Antibody Fv designs against an AMP-binding enzyme C-terminal domain

The binder covers a surface made mostly of loops, where two adjacent acidic residues lie between a lysine-bearing loop and a largely hydrophobic helical patch. The target is an AMP-binding enzyme C-terminal domain-containing protein from Pseudomonadota, possibly just one domain of it. All structures and binding outcomes here are computed predictions, and none is measured.

Target sequence: MFIPKVELAIDEIDGILESAVIGIPDQDFGEAVAALIVYEKNECTPEVEQILKLLREKISNFKVPKQIVAIDELPRNTMGKVQKNILRDSFAMLNSKSS

Starting Fv: VH: EVKLHQSGAELVNPGASVKISCKAPGYNDPFPHIEWVKQRPGHGLEWIGEIWQGLGVINYNEKFKDKATFTADTSSNTAYMQLSSLTSDDSAVYYCAKASFAYWGQGTTVTVSS VL: DIELTQSPSSMYASLGERVTITCKASQDVLNRVNWFQQKPGKSPKTLIYHANRLMDGVPSRFSGSGSGQDYSLIISSLEFEDMGIYYCLQYQFMPFTFGGGTKLELK

Modelled complex:
């Protein structure tokens, strides 16, 4: 499982405050990843394609997220834990409607 | 600069209800959320709760769960807070905030008459 | 609930002075702390997010520091426009909570 390494690589990019990487189904590898990112609240806001370019330089191509979606804040429970199950369910709903 | 626009000041009778709106600019965020905050002199600032529009998640501060009701209209990018059974303790300025309290609305003053 | 204790509750300072305002949390809040300024009759304006990140458009004389339970807002050289009330807030644990405020006045 390579998700923590992908999150670390994303979090190191200038202009990104935090990220959550989730597993998604993939035809070629059985599983791929998608990333939800929260931008810094400063002047620097890297475009998704710029983020993908930087990731391709640092990690293997199959680990690069298939999709990157920007959000204002990661959903958390009352103890402050990121709720990736909620993100996975909502992400599946969003993608099923875009085809 | 992100701007949140709230509905105007309200003068209301005890026992009535009021509904405050907060319009945020439309972003490509599939899970927008709004925080609600109460400010009174002598009582500081208090978090009322939050609504996650795209996720259908609402979290209330237990103190306000029987006072406030959150709703939203995603087509107009507007969140609402209804305050019920108003008393003089509900007289305050109410703010909406977004993006982990990075951006704040201008405030809505609610005055409950005696 | 997480208690945030701000110090001092009020202070006088001279133009050009370095000002430090502190916020102590009753538990580790994992740097999910914001600092905001409020002027009389105005809405809050966030200056610092995530403990030490400067909001766009906020002068560089403002900075934030700290971790765990102990956080500080620093104004490196006070300007007249910096008068007002400063608050910390934590958004790690629900219910989210605010400090009691620090009123900053010109000496």
């Amino acid at each position: 499982m390579f998700i923590p390494k992908v999150e670390l690589a994303i979090d190191e990019i200038d202009g990104i405050l935090e990220s959550a990487v989730i597993g998604i189904p993939d035809q070629d590898f059985g599983e791929a990843v998608a990333a939800l990112i929260v931008y810094e609240k400063n002047e620097c806001t890297p475009e998704v394609e710029q983020i993908l370019k930087l990731l391709r330089e640092k990690i293997s191509n199959f680990k690069v997220p298939k999709q990157i979606v920007a959000i204002d804040e990661l959903p958390r429970n009352t103890m402050g834990k990121v709720q990736k199950n909620i993100l996975r369910d909502s992400f599946a709903m969003l993608n099923s409607k875009s085809s | 600069e992100v701007k949140l626009h709230q509905s105007g000041a309200e003068l209301v009778n005890p026992g009535a209800s009021v509904k405050i709106s907060c319009k945020a600019p439309g972003y490509n965020d599939p899970f927008p959320h709004i925080e609600w905050v109460k400010q009174r002199p002598g009582h500081g600032l208090e978090w009322i709760g939050e609504i996650w529009q795209g996720l259908g998640v609402i979290n209330y501060n237990e103190k306000f769960k029987d006072k406030a009701t959150f709703t939203a209209d995603t087509s107009s990018n507007t969140a609402y807070m209804q305050l019920s059974s108003l008393t003089s303790d509900d007289s305050a300025v109410y703010y909406c905030a977004k993006a982990s309290f990075a951006y704040w609305g201008q405030g809505t003053t609610v005055t409950v008459s005696s | 609930d997480i208690e945030l204790t701000q110090s001092p509750s009020s202070m006088y300072a001279s133009l050009g002075e370095r000002v430090t305002i502190t916020c102590k949390a009753s538990q580790d809040v994992l740097n999910r702390v914001n600092w905001f300024q409020q002027k009389p009759g105005k809405s809050p304006k966030t200056l610092i997010y995530h403990a030490n990140r400067l909001m766009d458009g906020v002068p560089s004389r403002f900075s934030g520091s700290g971790s765990g339970q102990d956080y500080s807002l620093i104004i490196s050289s006070l300007e007249f426009e910096d008068m007002g009330i400063y608050y910390c807030l934590q958004y790690q644990f629900m219910p989210f909570t605010f400090g009691g405020g620090t009123k900053l006045e010109l000496k």

Numbering is sequential along each chain and follows no antibody scheme. Binder residues carry VH or VL, and unlabelled residues belong to the target.

At the start, VH lies over the stretch from Ile71 to Pro75 and reaches the helical residues Ile86, Ser90 and Leu94. VL covers Leu17, Glu18, Glu40 and the loop from Thr78 to Gly80. Both chains touch Lys41.

Design 1. VH D29P/A99S ranks higher than the start and becomes the running best. In CDR-H1, VH Asp29 hydrogen-bonds to the backbone of Asp72 but also brings two negative charges together. Proline gives up that bond, removes the charge and rests against Ile71 and Asp72. In CDR-H3, VH Ala99 merely touches Asp72, whereas serine hydrogen-bonds to it and adds a backbone hydrogen bond with Glu73. Elsewhere, VL Arg32 loses its salt bridge to Glu73. Both substitutions plausibly suit the acidic pair, but their contributions cannot be separated.

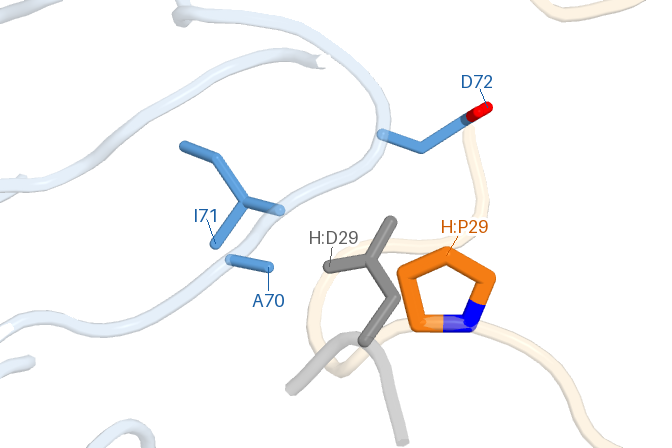
VH D29P beside Ala70, Ile71 and Asp72, with the old side chain gray, the new one orange and target residues blue. The close-ups each come from a single predicted structure, whose polar contacts are dashed; a bond that most other predictions lack is treated as absent in the text.

Design 2. VH S100H ranks about level with the running best and is not kept. Serine at this CDR-H3 position makes two hydrogen bonds with Glu73, one involving backbone. Histidine makes one and also lies against the glutamate, while VH His33 and VH Ser99 lose their bonds to it. New contacts with Asp72, Ile86 and Lys97 elsewhere may offset those losses.

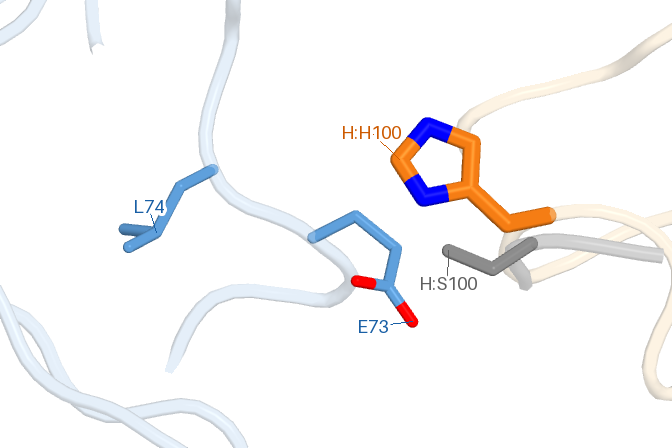
VH S100H with target Glu73 and Leu74.

Design 3. VH Y27E/VL R53H is predicted to destabilize the complex and is dropped. Neither residue at VH 27, in CDR-H1, holds a steady contact with the target. In CDR-L2, the salt bridge from VL Arg53 to Glu40 gives way to a hydrogen bond and packing from the mostly neutral histidine. VH Lys98 also loses its salt bridge to Asp72, and VL Tyr49 its hydrogen bond to Glu40. Poorer charge pairing is a likely cost, though either substitution could be responsible.

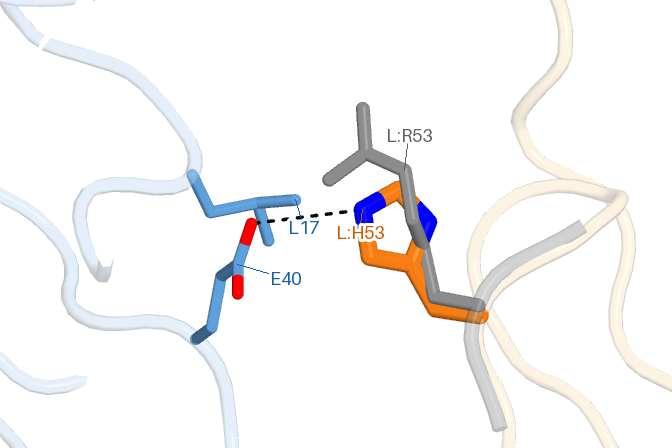
VL R53H with target Leu17 and Glu40.

Design 4. VH H33Q is superior by the score and is carried forward. Histidine at this CDR-H1 position hydrogen-bonds to Glu73. Glutamine still lies against Glu73 but makes a backbone hydrogen bond with Asp72 instead. VH Ser99 and VH Ser100 lose backbone bonds with Glu73, yet VH Glu35 no longer sits close to that like charge. On the helical patch, VH Phe31 gains Lys97, VH Leu55 gains Leu94 and VH Val57 gains Ile86. The benefit may therefore come from how VH settles as a whole.

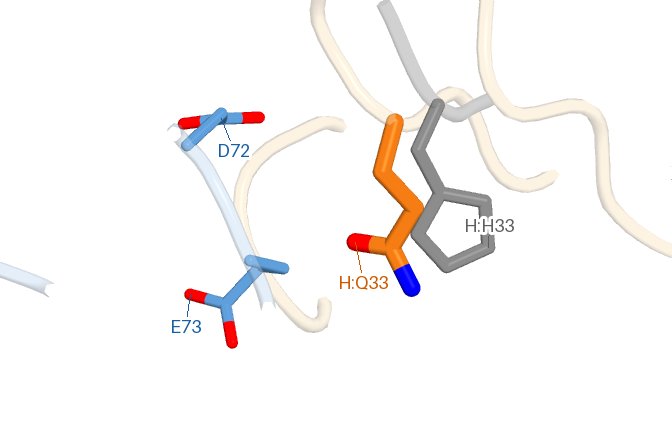
VH H33Q with target Asp72 and Glu73.

Design 5. VH S99G ranks far lower than the running best. The serine's hydrogen bond to Asp72 disappears, and glycine only grazes Lys41 and Glu73. Contacts with Ala70, Leu94 and Lys97 are lost too. Besides removing the hydroxyl, glycine probably makes this short CDR-H3 more flexible, so that it supports the neighbouring loops less well.

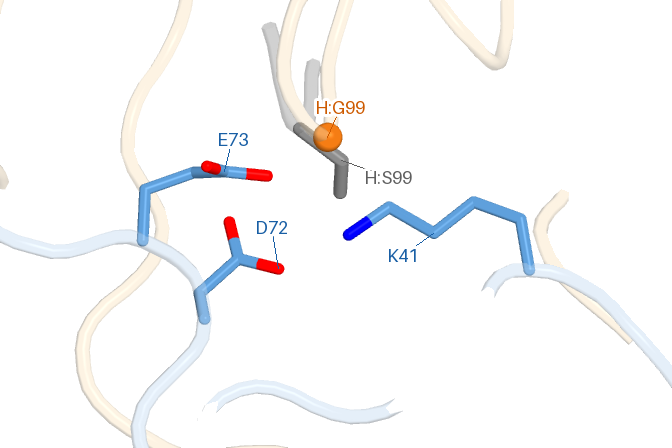
VH S99G with target Lys41, Asp72 and Glu73.

Design 6. VH S99R is expected to hurt, so serine stays. Arginine touches Asp72 without hydrogen-bonding to it and reaches the backbone of Tyr39, placing its positive charge near Lys41. VH Tyr27 picks up a bond to Asp72, but VH Pro29 comes away from Ala70 and Ile71. A cation might seem a natural partner for Asp72, yet this one appears too long and too close to the lysine.

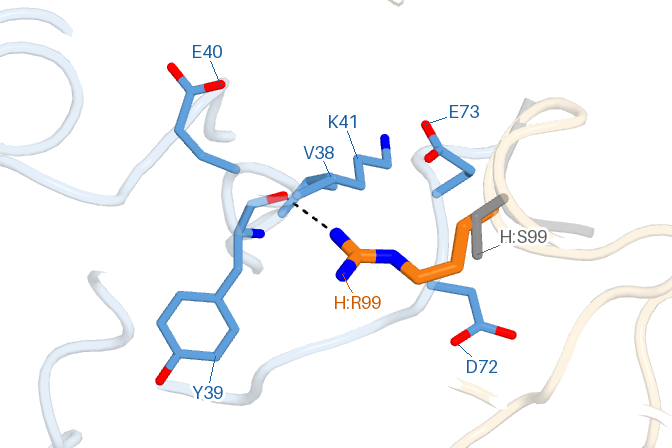
VH S99R with target Val38 to Lys41, Asp72 and Glu73.

Design 7. VH P30Q/S100R is inferior by the score and is set aside. In CDR-H1, VH 30 exchanges its contact with Lys97 for one with Ile71. At VH 100, the serine's hydrogen bond to Glu73 becomes an arginine salt bridge, with Arg76 as a nearby like charge. VH Pro29 meanwhile loses Ala70, Ile71 and Asp72. The new ion pair seems not to repay the disturbance to CDR-H1, although neither substitution is tested alone.

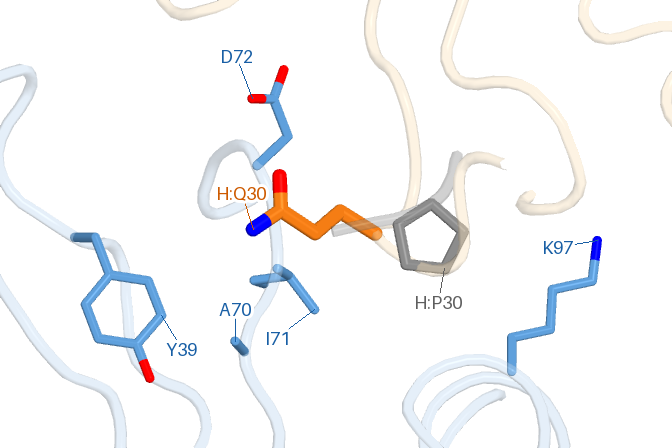
VH P30Q with target Tyr39, Ala70 to Asp72 and Lys97.

Design 8. VH W52F is predicted to stabilize the complex and joins the running best. Tryptophan in CDR-H2 lies against Leu74 and Pro75. Phenylalanine keeps both contacts and adds Glu73, and VL Arg32 gains a salt bridge to Glu18. The smaller ring may fit this loop more closely while still offering a flat, nonpolar face to the leucine and proline.

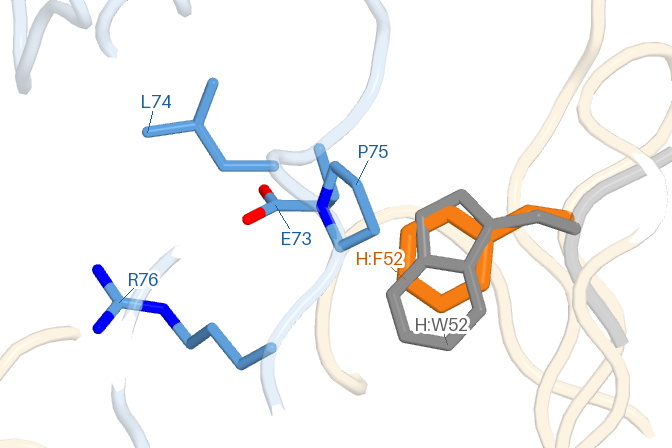
VH W52F with target Glu73 to Arg76.

Design 9. VH F101Y leaves the ranking essentially unchanged, and phenylalanine is retained. Neither ring at this CDR-H3 position makes a lasting contact with the target, so the added hydroxyl presumably has no partner there.

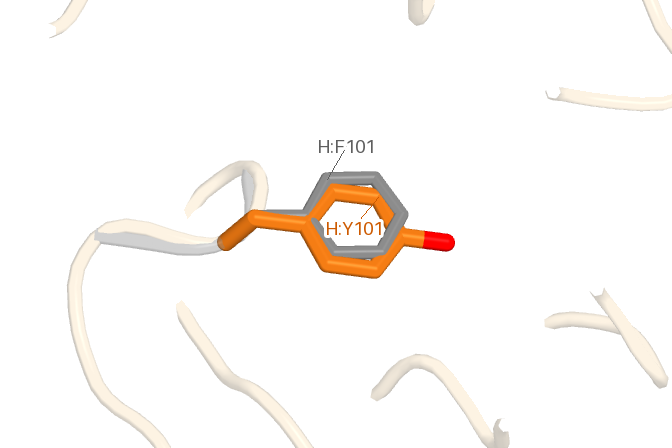
VH F101Y, with no target residue near enough to be drawn.

Design 10. With VH S99D, the design ranks far lower. The hydroxyl that bonds to Asp72 is replaced by a carboxylate pressed against it, which ordinarily cannot donate a hydrogen bond. CDR-H1 also loses contacts with Ala70, Ile71 and Lys97. Repulsion between the two aspartates is the likely cause.

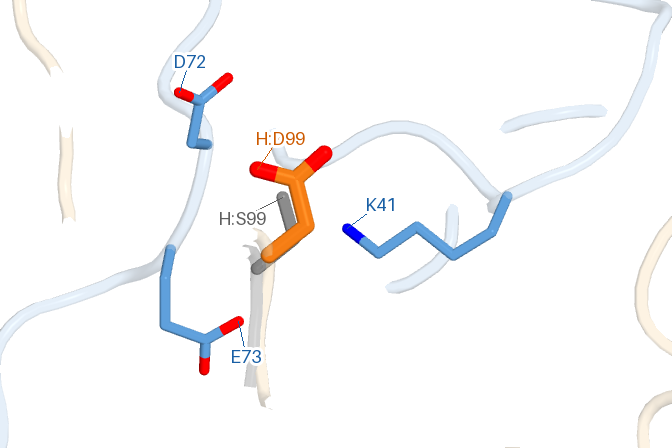
VH S99D with target Lys41, Asp72 and Glu73.

Design 11. VH S99R/VL R53K is expected to hurt badly. This time VH Arg99 replaces the serine's hydrogen bond with a salt bridge to Asp72, but it again reaches Tyr39 and crowds Lys41. VL Lys53 preserves the salt bridge to Glu40 and adds contact with Leu17, while hydrogen bonds from VL Tyr49 to Glu40 and from VL Asp56 to Lys41 vanish. The drop exceeds that of design 6, which may implicate the lysine, but the two designs also differ at VH 52.

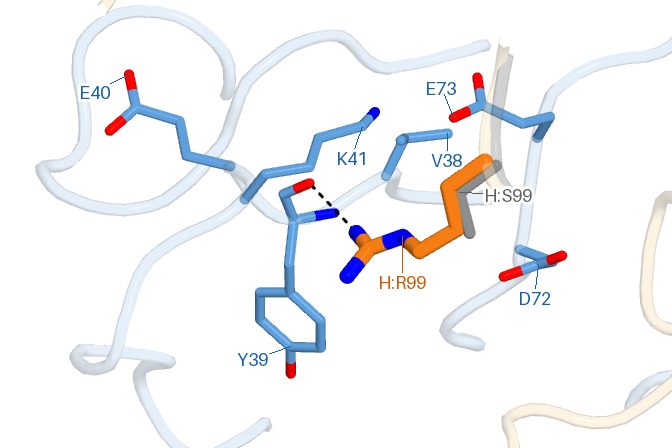
VH S99R with target Val38 to Lys41, Asp72 and Glu73.

Design 12. VH F31Y/F52D is far inferior by the score. VH Phe31 in CDR-H1 touches Met93, Leu94 and Lys97, whereas tyrosine keeps only Lys97. Aspartate at VH 52 holds none of the ring's contacts with Glu73, Leu74 and Pro75, and the binder shifts on the target. Both substitutions add polarity at largely nonpolar contacts, and either or both may drive the loss.

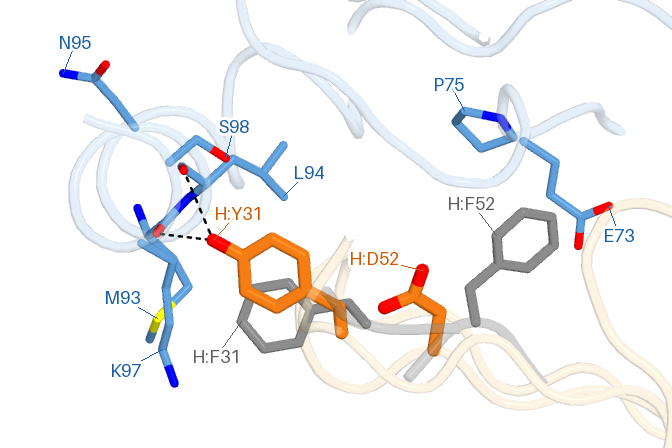
VH F31Y/F52D with target residues including Glu73, Pro75, Met93, Leu94 and Lys97.

Design 13. VH Q33I/S99P is predicted to destabilize the complex severely. In the running best, both positions make hydrogen bonds with Asp72. The altered Fv cannot be placed on the target with confidence, so no new contacts are available to explain the result. Proline lacks a hydroxyl and a backbone NH and could distort CDR-H3, but that is conjecture.

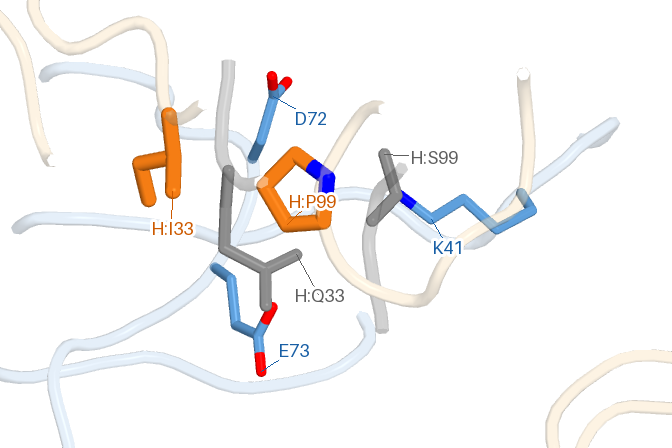
VH Q33I/S99P with target Lys41, Asp72 and Glu73.

Design 14. VH P29D/S99A, which restores two starting residues, ranks lower. Aspartate regains its bond to the backbone of Asp72, along with the close like charge, and lacks the proline's contact with Ala70. Alanine touches Asp72 without bonding to it, and VH Gln33 loses its bond there as well. This agrees with design 1 and again speaks only for the pair.

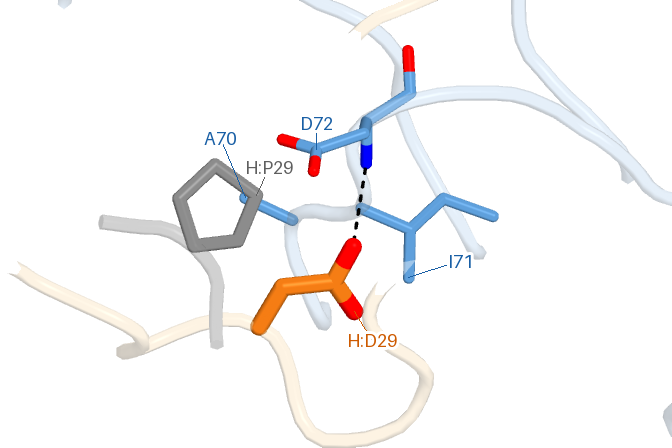
VH P29D with target Ala70, Ile71 and Asp72.

Design 15. VH P29S/Q33I is expected to hurt and is not adopted. Serine keeps the proline's contact with Asp72 but not those with Ala70 and Ile71. Isoleucine stays against Glu73 without the glutamine's backbone bond with Asp72. VH Glu35 is again close to Glu73, and VH Phe52 loses Glu73 and Leu74. The pattern suggests a partial undoing of earlier gains, with the share of each substitution unknown.

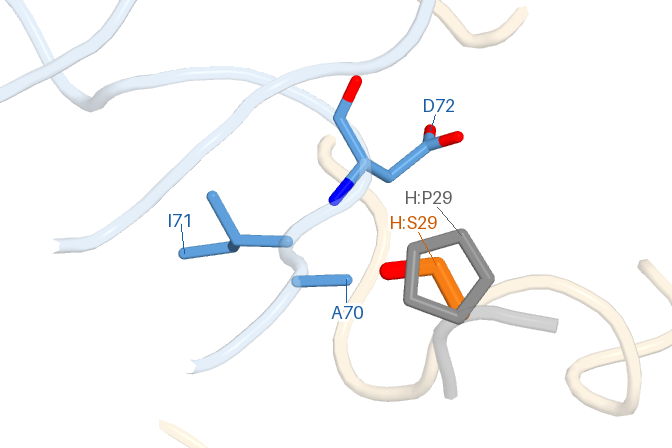
VH P29S with target Ala70, Ile71 and Asp72.

The best overall is design 8, which carries VH D29P/H33Q/W52F/A99S and an unchanged VL. It ranks far higher than the start, and its interface is predicted with confidence.

Final Fv: VH: EVKLHQSGAELVNPGASVKISCKAPGYNPPFPQIEWVKQRPGHGLEWIGEIFQGLGVINYNEKFKDKATFTADTSSNTAYMQLSSLTSDDSAVYYCAKSSFAYWGQGTTVTVSS VL: DIELTQSPSSMYASLGERVTITCKASQDVLNRVNWFQQKPGKSPKTLIYHANRLMDGVPSRFSGSGSGQDYSLIISSLEFEDMGIYYCLQYQFMPFTFGGGTKLELK

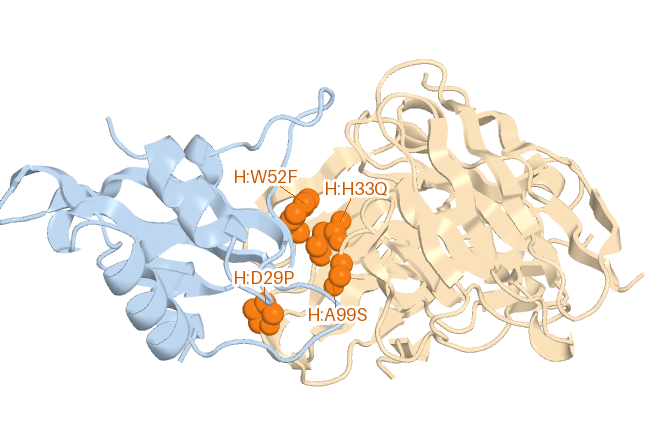
The whole final complex, with the target pale blue, the binder pale orange and side chains that differ from the start as orange spheres.

The predictions favor a binder that meets Asp72 and Glu73 with neutral hydrogen-bonding residues, VH Gln33, VH Ser99 and VH Ser100, alongside a salt bridge from VH Lys98. VH 99 appears especially demanding: serine outranks glycine, arginine and aspartate there, whereas VH 100 tolerates histidine. Around this polar centre, the favored side chains are nonpolar rings: VH Pro29 on Ala70 and Ile71, VH Phe31 on Met93 and Leu94, and VH Phe52 on Leu74 and Pro75. Of these three, only VH Phe52 is supported by a single substitution.

In VL, the modelled interface keeps arginines at 32 and 53 paired with Glu18 and Glu40, VL Tyr49 against Glu40 and Lys41, and CDR-L3 backbone bonds to Thr78 and Gly80. The predictions disfavor designs that put a carboxylate beside Asp72, arginine near Lys41 or Arg76, or more polar residues at the aromatic contacts. A new salt bridge is not expected to help when the packing and hydrogen bonds around it are lost.